Biochemist: The target is the bacterial nucleoid-associated protein HMPREF9709_00055: MARRGGFGGGNNMGQMMKQVQQMQKRMEDAQKEIEESTVTATSGGGMVEVEANGKKQIISIKIDPEAVDPEDVEILQDMVLTAVNDAISQVEKLSEEKLGKITGGMNLPGIF

The starting antibody Fv, numbered sequentially along its heavy (HC) and light (LC) chains, is: VH: EVTLKESGPALVKPTQTLTLTCTFSGFELDVGSKAFGWIRQPPGKALEWLANIRYNDKEFYNPSLKNRLTISKDTSKNQVVLTMTNMDPVDTATYYCARSKFGLFKVWGQGTMVTVSS VL: DIQMTQSPSSLSASVGDRVTITCLASEDISRQLAWYQQKPGKAPKLLIYAAYKLKSGVPSRFSGSGSGTDYTLTISSLQPEDFATYYCQQAYKYPVTFGGGTKVEIK

The two are predicted to dock like this:
Amino acid sequence: MARRGGFGGGNNMGQMMKQVQQMQKRMEDAQKEIEESTVTATSGGGMVEVEANGKKQIISIKIDPEAVDPEDVEILQDMVLTAVNDAISQVEKLSEEKLGKITGGMNLPGIF
Amino acid sequence: EVTLKESGPALVKPTQTLTLTCTFSGFELDVGSKAFGWIRQPPGKALEWLANIRYNDKEFYNPSLKNRLTISKDTSKNQVVLTMTNMDPVDTATYYCARSKFGLFKVWGQGTMVTVSS
Amino acid sequence: DIQMTQSPSSLSASVGDRVTITCLASEDISRQLAWYQQKPGKAPKLLIYAAYKLKSGVPSRFSGSGSGTDYTLTISSLQPEDFATYYCQQAYKYPVTFGGGTKVEIK
């Protein structure tokens, strides 16, 4: 059997399993980096600022005191909701970018 | 309940500096703790944002006009002031001041027409 | 800078018609979009914020929708007082930008 220490003619089982193990390690490392990351989103012209971490936990919500008005409560609630959802979306985008970079460079047929 | 009124010259010559003031009336309004903006509209054309000043006095400007604009608050007169240098006939427009909150322009003045010509 | 492309630039419709105006942002603005109505000779008036929320006092025939980059203002049954120019504005980040406007004419 033409054993392929060479990579030009196709896959072999040993080489494929090494690539899978390397990808799993990189994905674990990337996930750890993601979880330790923070993002910030704003809404309402900067009157609302939300910080989230890579575990999608909201770390803080900062509201400008000028935004607090009984006649503006519904708008303030909408701006908080908007900033929270934006922060979560930013975390999701960060995760997709870091994990997609790891998987996008490998051809792993039949394993996924 | 808050009303806004723009004031300034109706006619300005090219190269002169335009100064507009926005005066507020209604229940107690402290311009020092509030956010405001200026928007203009050339005749028959779209709205164009000029500048905002926030409750913490941070200033934001239209980048295409940044070198020509200054927005400030005059708390002693309870006014917001816009200065625009080097006026040109293309700057002929209705100029609006507005109360800004949540990134919105909730209350607008009636506007003042400024014509730039010789 | 976020470019706001509004279409159509003008339209004519009859009383009772359903009217739809679109606003396209050059990037995702997370539904931080406002709609303004401007009647001839008057200052603009805020109608809708957060893409879909009606400001107090705005008739229920006005509605907003959309997400990401694509937004729509709808008038479900056009009334004579709805003759105006409509502008969208992104409230997502500085610099503030408006759409080019849509002039609604009533036949």

Structural biologist: All structures and outcomes here are predictions, with no experimental support.

Biochemist: The first trial is HC R54->H, in CDR-H2. What happens?

Structural biologist: The modelled interface deteriorates, so the starting design remains our baseline. The arginine only grazes target G45, G46 and M47, and the histidine variant cannot be placed reliably on the target. Histidine is shorter and mostly uncharged, but such faint contacts do not explain the loss.

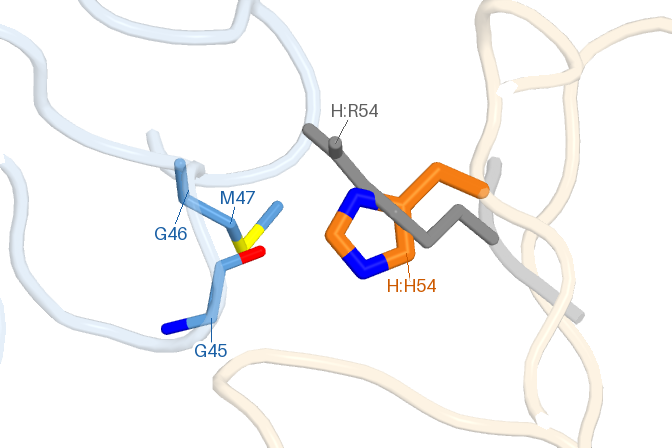
HC R54->H, with the old side chain in gray, the new one in orange, and target G45, G46 and M47 in blue. The close-ups each come from a single predicted structure, whose polar contacts are dashed; the text counts only contacts that most of the models share.

Biochemist: What about HC R54->E + HC F102->Y?

Structural biologist: With this pair the modelled interface deteriorates, and neither edit is kept. In the baseline, HC F102 of CDR-H3 nestles among target G44, M47, A67, D72, I75, L76 and M79. Tyrosine would bring a hydroxyl to that largely nonpolar pocket, while glutamate reverses the charge at HC position 54. The variant has no dependable pose, and either edit could be responsible.

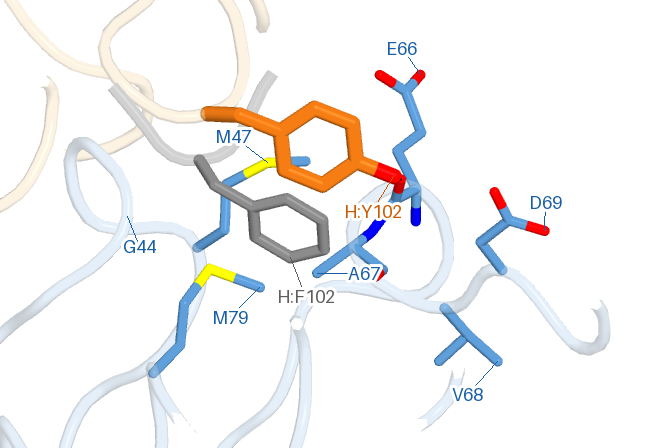
HC F102->Y, with target residues including G44, M47, A67 and M79.

Biochemist: How does LC K53->F, in CDR-L2, fare?

Structural biologist: The modelled interface improves, making this the baseline. The lysine forms salt bridges with target E74 and D78. Phenylalanine gives those up, still lies against D78 and reaches L81 on the same target helix, while LC Q32 loses contact with target T82. Covering nonpolar surface is probably worth more here than ion pairs that must compete with water.

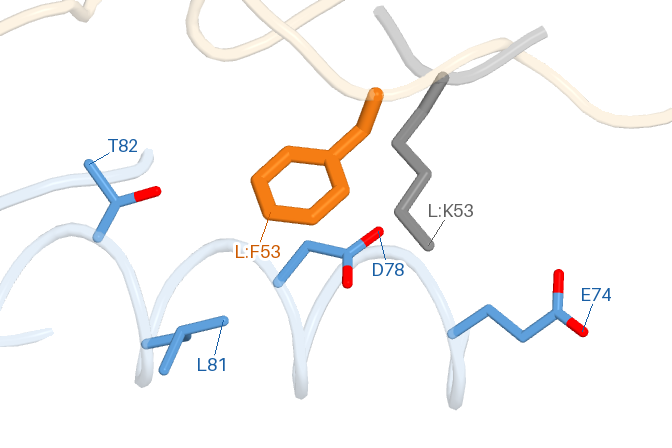
LC K53->F beside target E74, D78, L81 and T82.

Biochemist: What comes of HC G103->L, in CDR-H3?

Structural biologist: It improves the modelled interface and is carried forward. Glycine hardly reaches target G44 and G45, whereas leucine rests on G45, plausibly covering the exposed backbone of this glycine loop. Other contacts shift too. HC A35 and HC R54 settle against target E66, the arginine forming a salt bridge, while HC Y55 leaves target D64 and HC K101 leaves target M47. Some of the gain may come from that rearrangement.

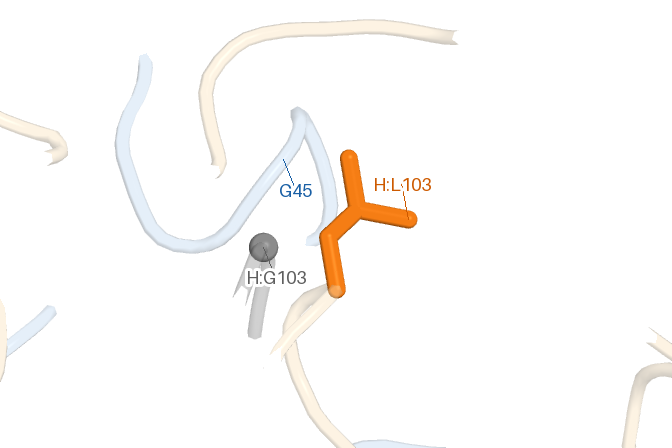
HC G103->L beside target G45.

Biochemist: And HC L104->R + LC F53->H?

Structural biologist: Here the modelled interface deteriorates sharply, and the baseline stands. Before the edits, HC L104 in CDR-H3 just brushes target M79, and LC F53 covers target D78 and L81. Afterwards, no trustworthy pose emerges. A charge near the methionine could be costly, as could a more polar ring beside the target leucine, but this trial cannot separate the two.

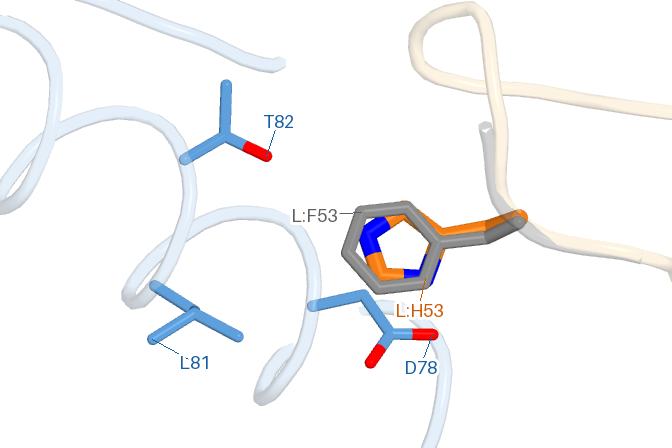
LC F53->H, with the variant laid onto the earlier design's pose, near target D78, L81 and T82.

Biochemist: What does LC Q32->E do in CDR-L1?

Structural biologist: The modelled interface is essentially unchanged, so glutamine stays. It lies against target S43 and hydrogen-bonds to the backbone of target T42, G44 and G45. Glutamate retains only the S43 contact and the G44 bond, while HC K101 gains a bond to the backbone of target D72. The lost bonds may be minor, or offset by the new one.

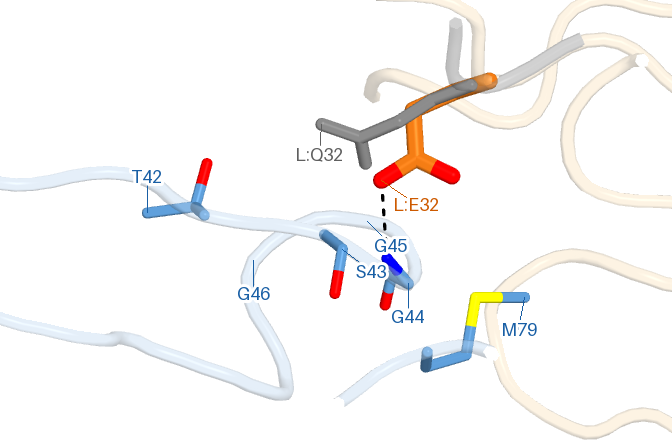
LC Q32->E with target T42 through G46 and M79.

Biochemist: And LC S30->A, in the same loop?

Structural biologist: That leaves the modelled interface about where it is, and the edit is dropped. Serine and alanine both merely skim target T82 and D86, so the hydroxyl seems to contribute little. LC Q32 loses its bond to the target G45 backbone without evident cost.

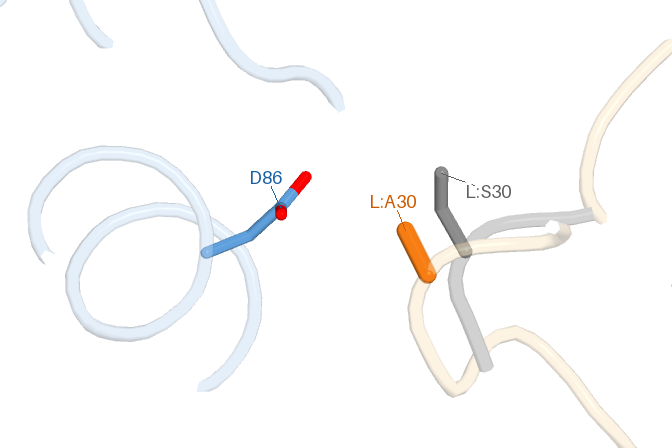
LC S30->A near target D86.

Biochemist: What about HC F102->V?

Structural biologist: The modelled interface deteriorates, so phenylalanine stays. Its ring spans target G44, M47, A67, I75, L76 and M79. Valine keeps the first three but falls short of the helix bearing the others. Elsewhere, HC R54 no longer leans on target E66, HC Y55 loses its backbone bond to that residue, and HC K106 comes off target I75. New hydrogen bonds, from the valine backbone to target E66 and from HC K101 to the target D72 backbone, apparently cannot make up for an underfilled pocket.

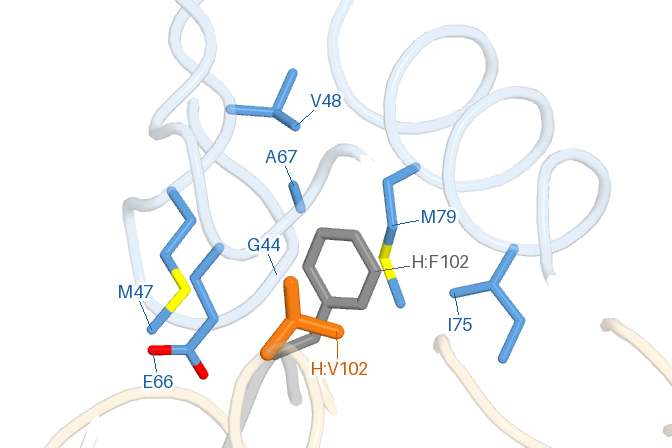
HC F102->V, with target residues including G44, M47, A67, I75 and M79.

Biochemist: How about LC Y92->K, in CDR-L3?

Structural biologist: The modelled interface holds steady, and the baseline keeps tyrosine. The ring has only glancing contact with target G45, as lysine does with target G45 and G46. Elsewhere, HC R54 stops resting against target E66. Neither side chain at LC position 92 appears engaged enough to matter.

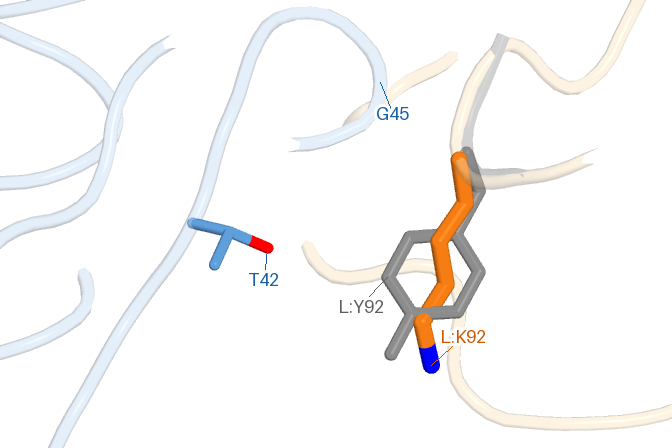
LC Y92->K near target T42 and G45.

Biochemist: What is the result of LC S30->N?

Structural biologist: There is no appreciable change in the modelled interface, so serine remains. Asparagine turns a marginal contact with target D86 into a hydrogen bond, but LC Q32 loses its bonds to the backbone of target T42 and G45. It looks like an even trade among polar contacts.

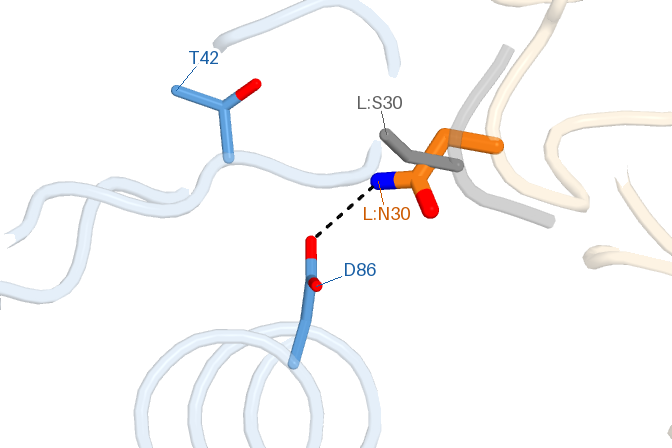
LC S30->N with target T42 and D86.

Biochemist: What happens with HC S100->Y, in CDR-H3?

Structural biologist: The modelled interface comes out much the same, and the edit is not kept. Serine scarcely meets target E66, and tyrosine finds no lasting partner. Next door, HC K101 gains contacts with target M47, E66 and D72. However, HC A35 loses target E66, HC Y55 loses target P65, and HC R99 loses a salt bridge to target D69. The extra bulk seems only to redistribute contacts.

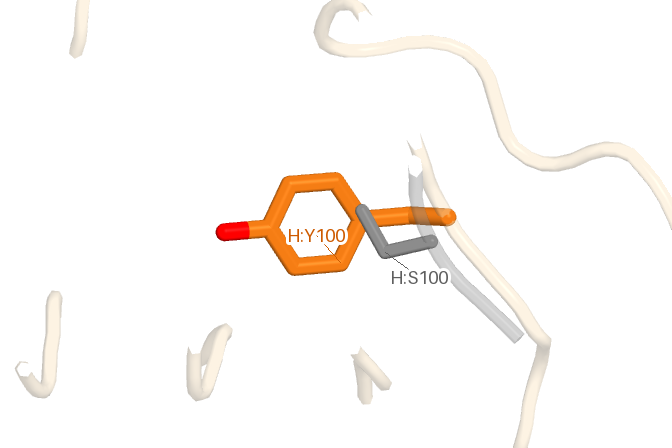
HC S100->Y, with no target residue close enough to be drawn.

Biochemist: How does HC F102->L turn out?

Structural biologist: With leucine the modelled interface deteriorates, and the baseline stands. Of the phenylalanine's partners, it retains target G44, M47, A67 and M79 but misses I75 and L76. HC R54 and HC Y55 each lose a contact with target E66, and LC Q32 loses its bond to the target T42 backbone, though HC K101 gains one to the target D72 backbone. Together with valine, this suggests that being nonpolar is not enough, and that the pocket needs the reach and breadth of the ring.

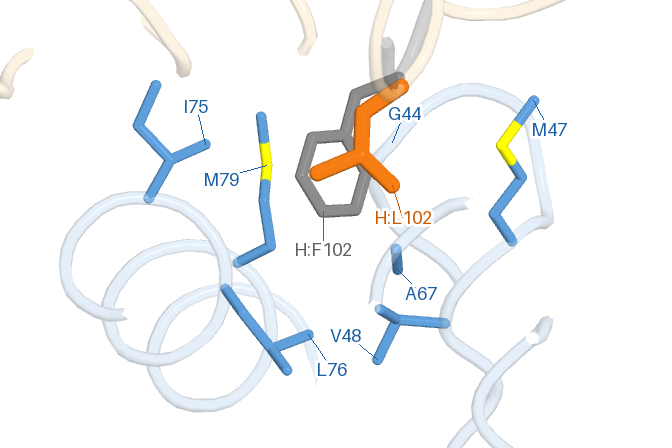
HC F102->L, with target residues including M47, A67, I75, L76 and M79.

Biochemist: And HC G32->D, in CDR-H1?

Structural biologist: It makes no real difference to the modelled interface, so glycine stays. Neither residue keeps up any contact with the target. The added negative charge probably sits too far from the target's acidic residues to be repelled.

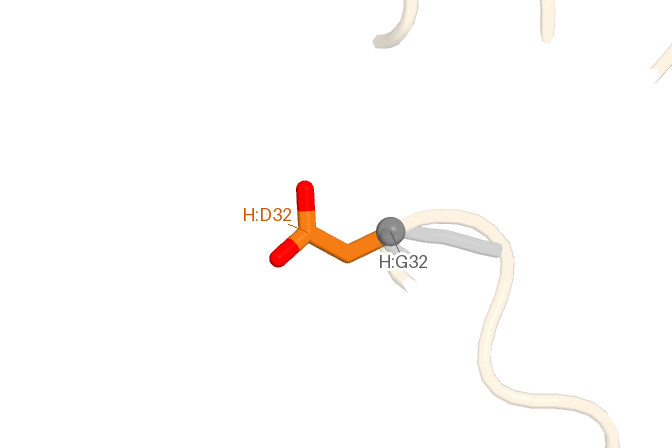
HC G32->D, with no target residue near enough to show.

Biochemist: What does HC R54->Y do?

Structural biologist: The modelled interface deteriorates greatly, and arginine is retained. In the current baseline it forms salt bridges with target D64 and E66 and lies along E66. Tyrosine gives up all of that and rests on target M47 instead. HC A35 loses target E66, and HC Y55 loses both target P65 and its backbone bond to E66, although HC S33 picks up target E66 and A67. The positive charge probably helps hold this side of the antibody against the acidic patch, which also fits the trials with histidine and glutamate here.

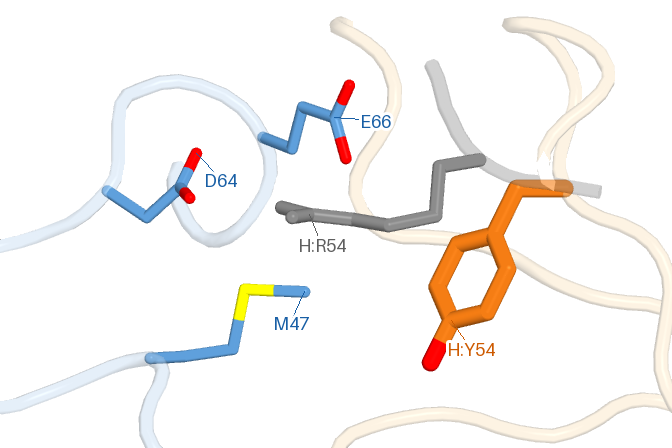
HC R54->Y beside target M47, D64 and E66.

Biochemist: What comes of HC K101->L + LC V96->L?

Structural biologist: The modelled interface improves, and both edits enter the baseline. HC K101, in CDR-H3, lies against target A67, bonds to its backbone and forms a salt bridge with target D72. The leucine replacing it simply rests on D72, and HC R99 gains a salt bridge to that aspartate, perhaps making the lysine's charge dispensable. At LC position 96, in CDR-L3, neither valine nor leucine has a steady target partner, so any effect is likely indirect. Meanwhile HC R54, HC K106 and LC Q32 each lose a contact, with target E66, I75 and G44 respectively. The contacts do not clearly explain the gain, and neither edit can be credited alone.

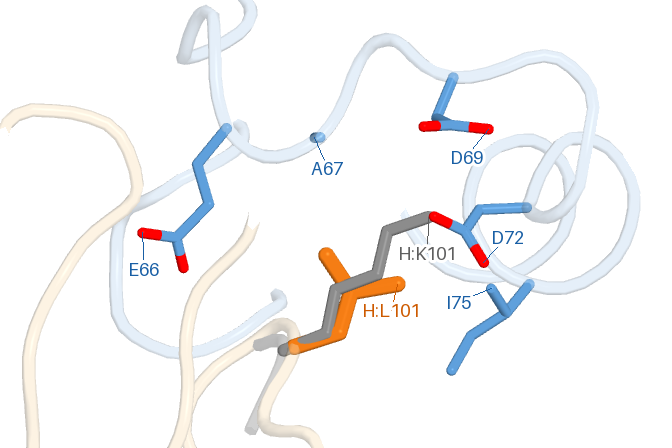
HC K101->L with target E66, A67, D69, D72 and I75.

Biochemist: Which design is best overall?

Structural biologist: The one carrying HC K101->L + HC G103->L + LC K53->F + LC V96->L. Its modelled interface improves greatly on the start and is predicted with moderate confidence. Its sequence is: VH: EVTLKESGPALVKPTQTLTLTCTFSGFELDVGSKAFGWIRQPPGKALEWLANIRYNDKEFYNPSLKNRLTISKDTSKNQVVLTMTNMDPVDTATYYCARSLFLLFKVWGQGTMVTVSS VL: DIQMTQSPSSLSASVGDRVTITCLASEDISRQLAWYQQKPGKAPKLLIYAAYFLKSGVPSRFSGSGSGTDYTLTISSLQPEDFATYYCQQAYKYPLTFGGGTKVEIK

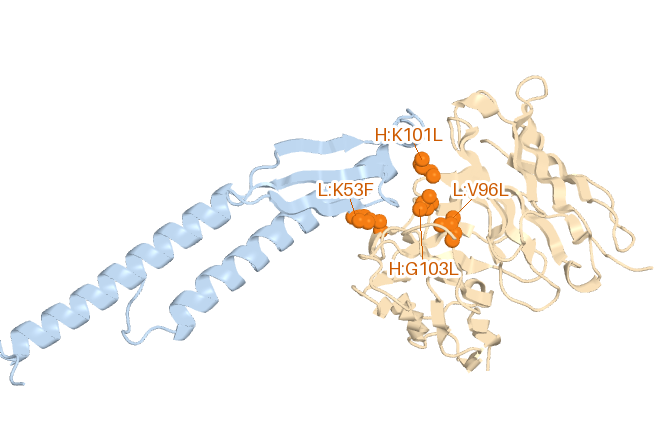
The whole final complex, with the target in pale blue, the binder in pale orange and the side chains that differ from the start as orange spheres.

Biochemist: So what does this target want from a binder?

Structural biologist: The predictions favor a nonpolar core with positive charges facing the acidic residues beside it. At the center they favor phenylalanine at HC 102, filling the pocket lined by target M47, A67, I75, L76 and M79. Leucine at HC 103 covers target G45, and phenylalanine at LC 53 lies on target D78 and L81, next to LC Y49 on I75 and D78. Leucines at HC 101 and LC 96 are favored as a pair.

For charge, they favor arginine at HC 54, facing target D64 and E66. HC K34 pairs with target D69, and HC R99 and HC K106 with target D72, though no trial tests those three. The edits tried at HC 32, HC 100, LC 30, LC 32 and LC 92 matter little.

The predictions disfavor smaller aliphatic side chains at HC 102 and histidine or tyrosine at HC 54. They also disfavor HC R54->E + HC F102->Y and HC L104->R + LC F53->H, both of which bring polar groups toward nonpolar target surface.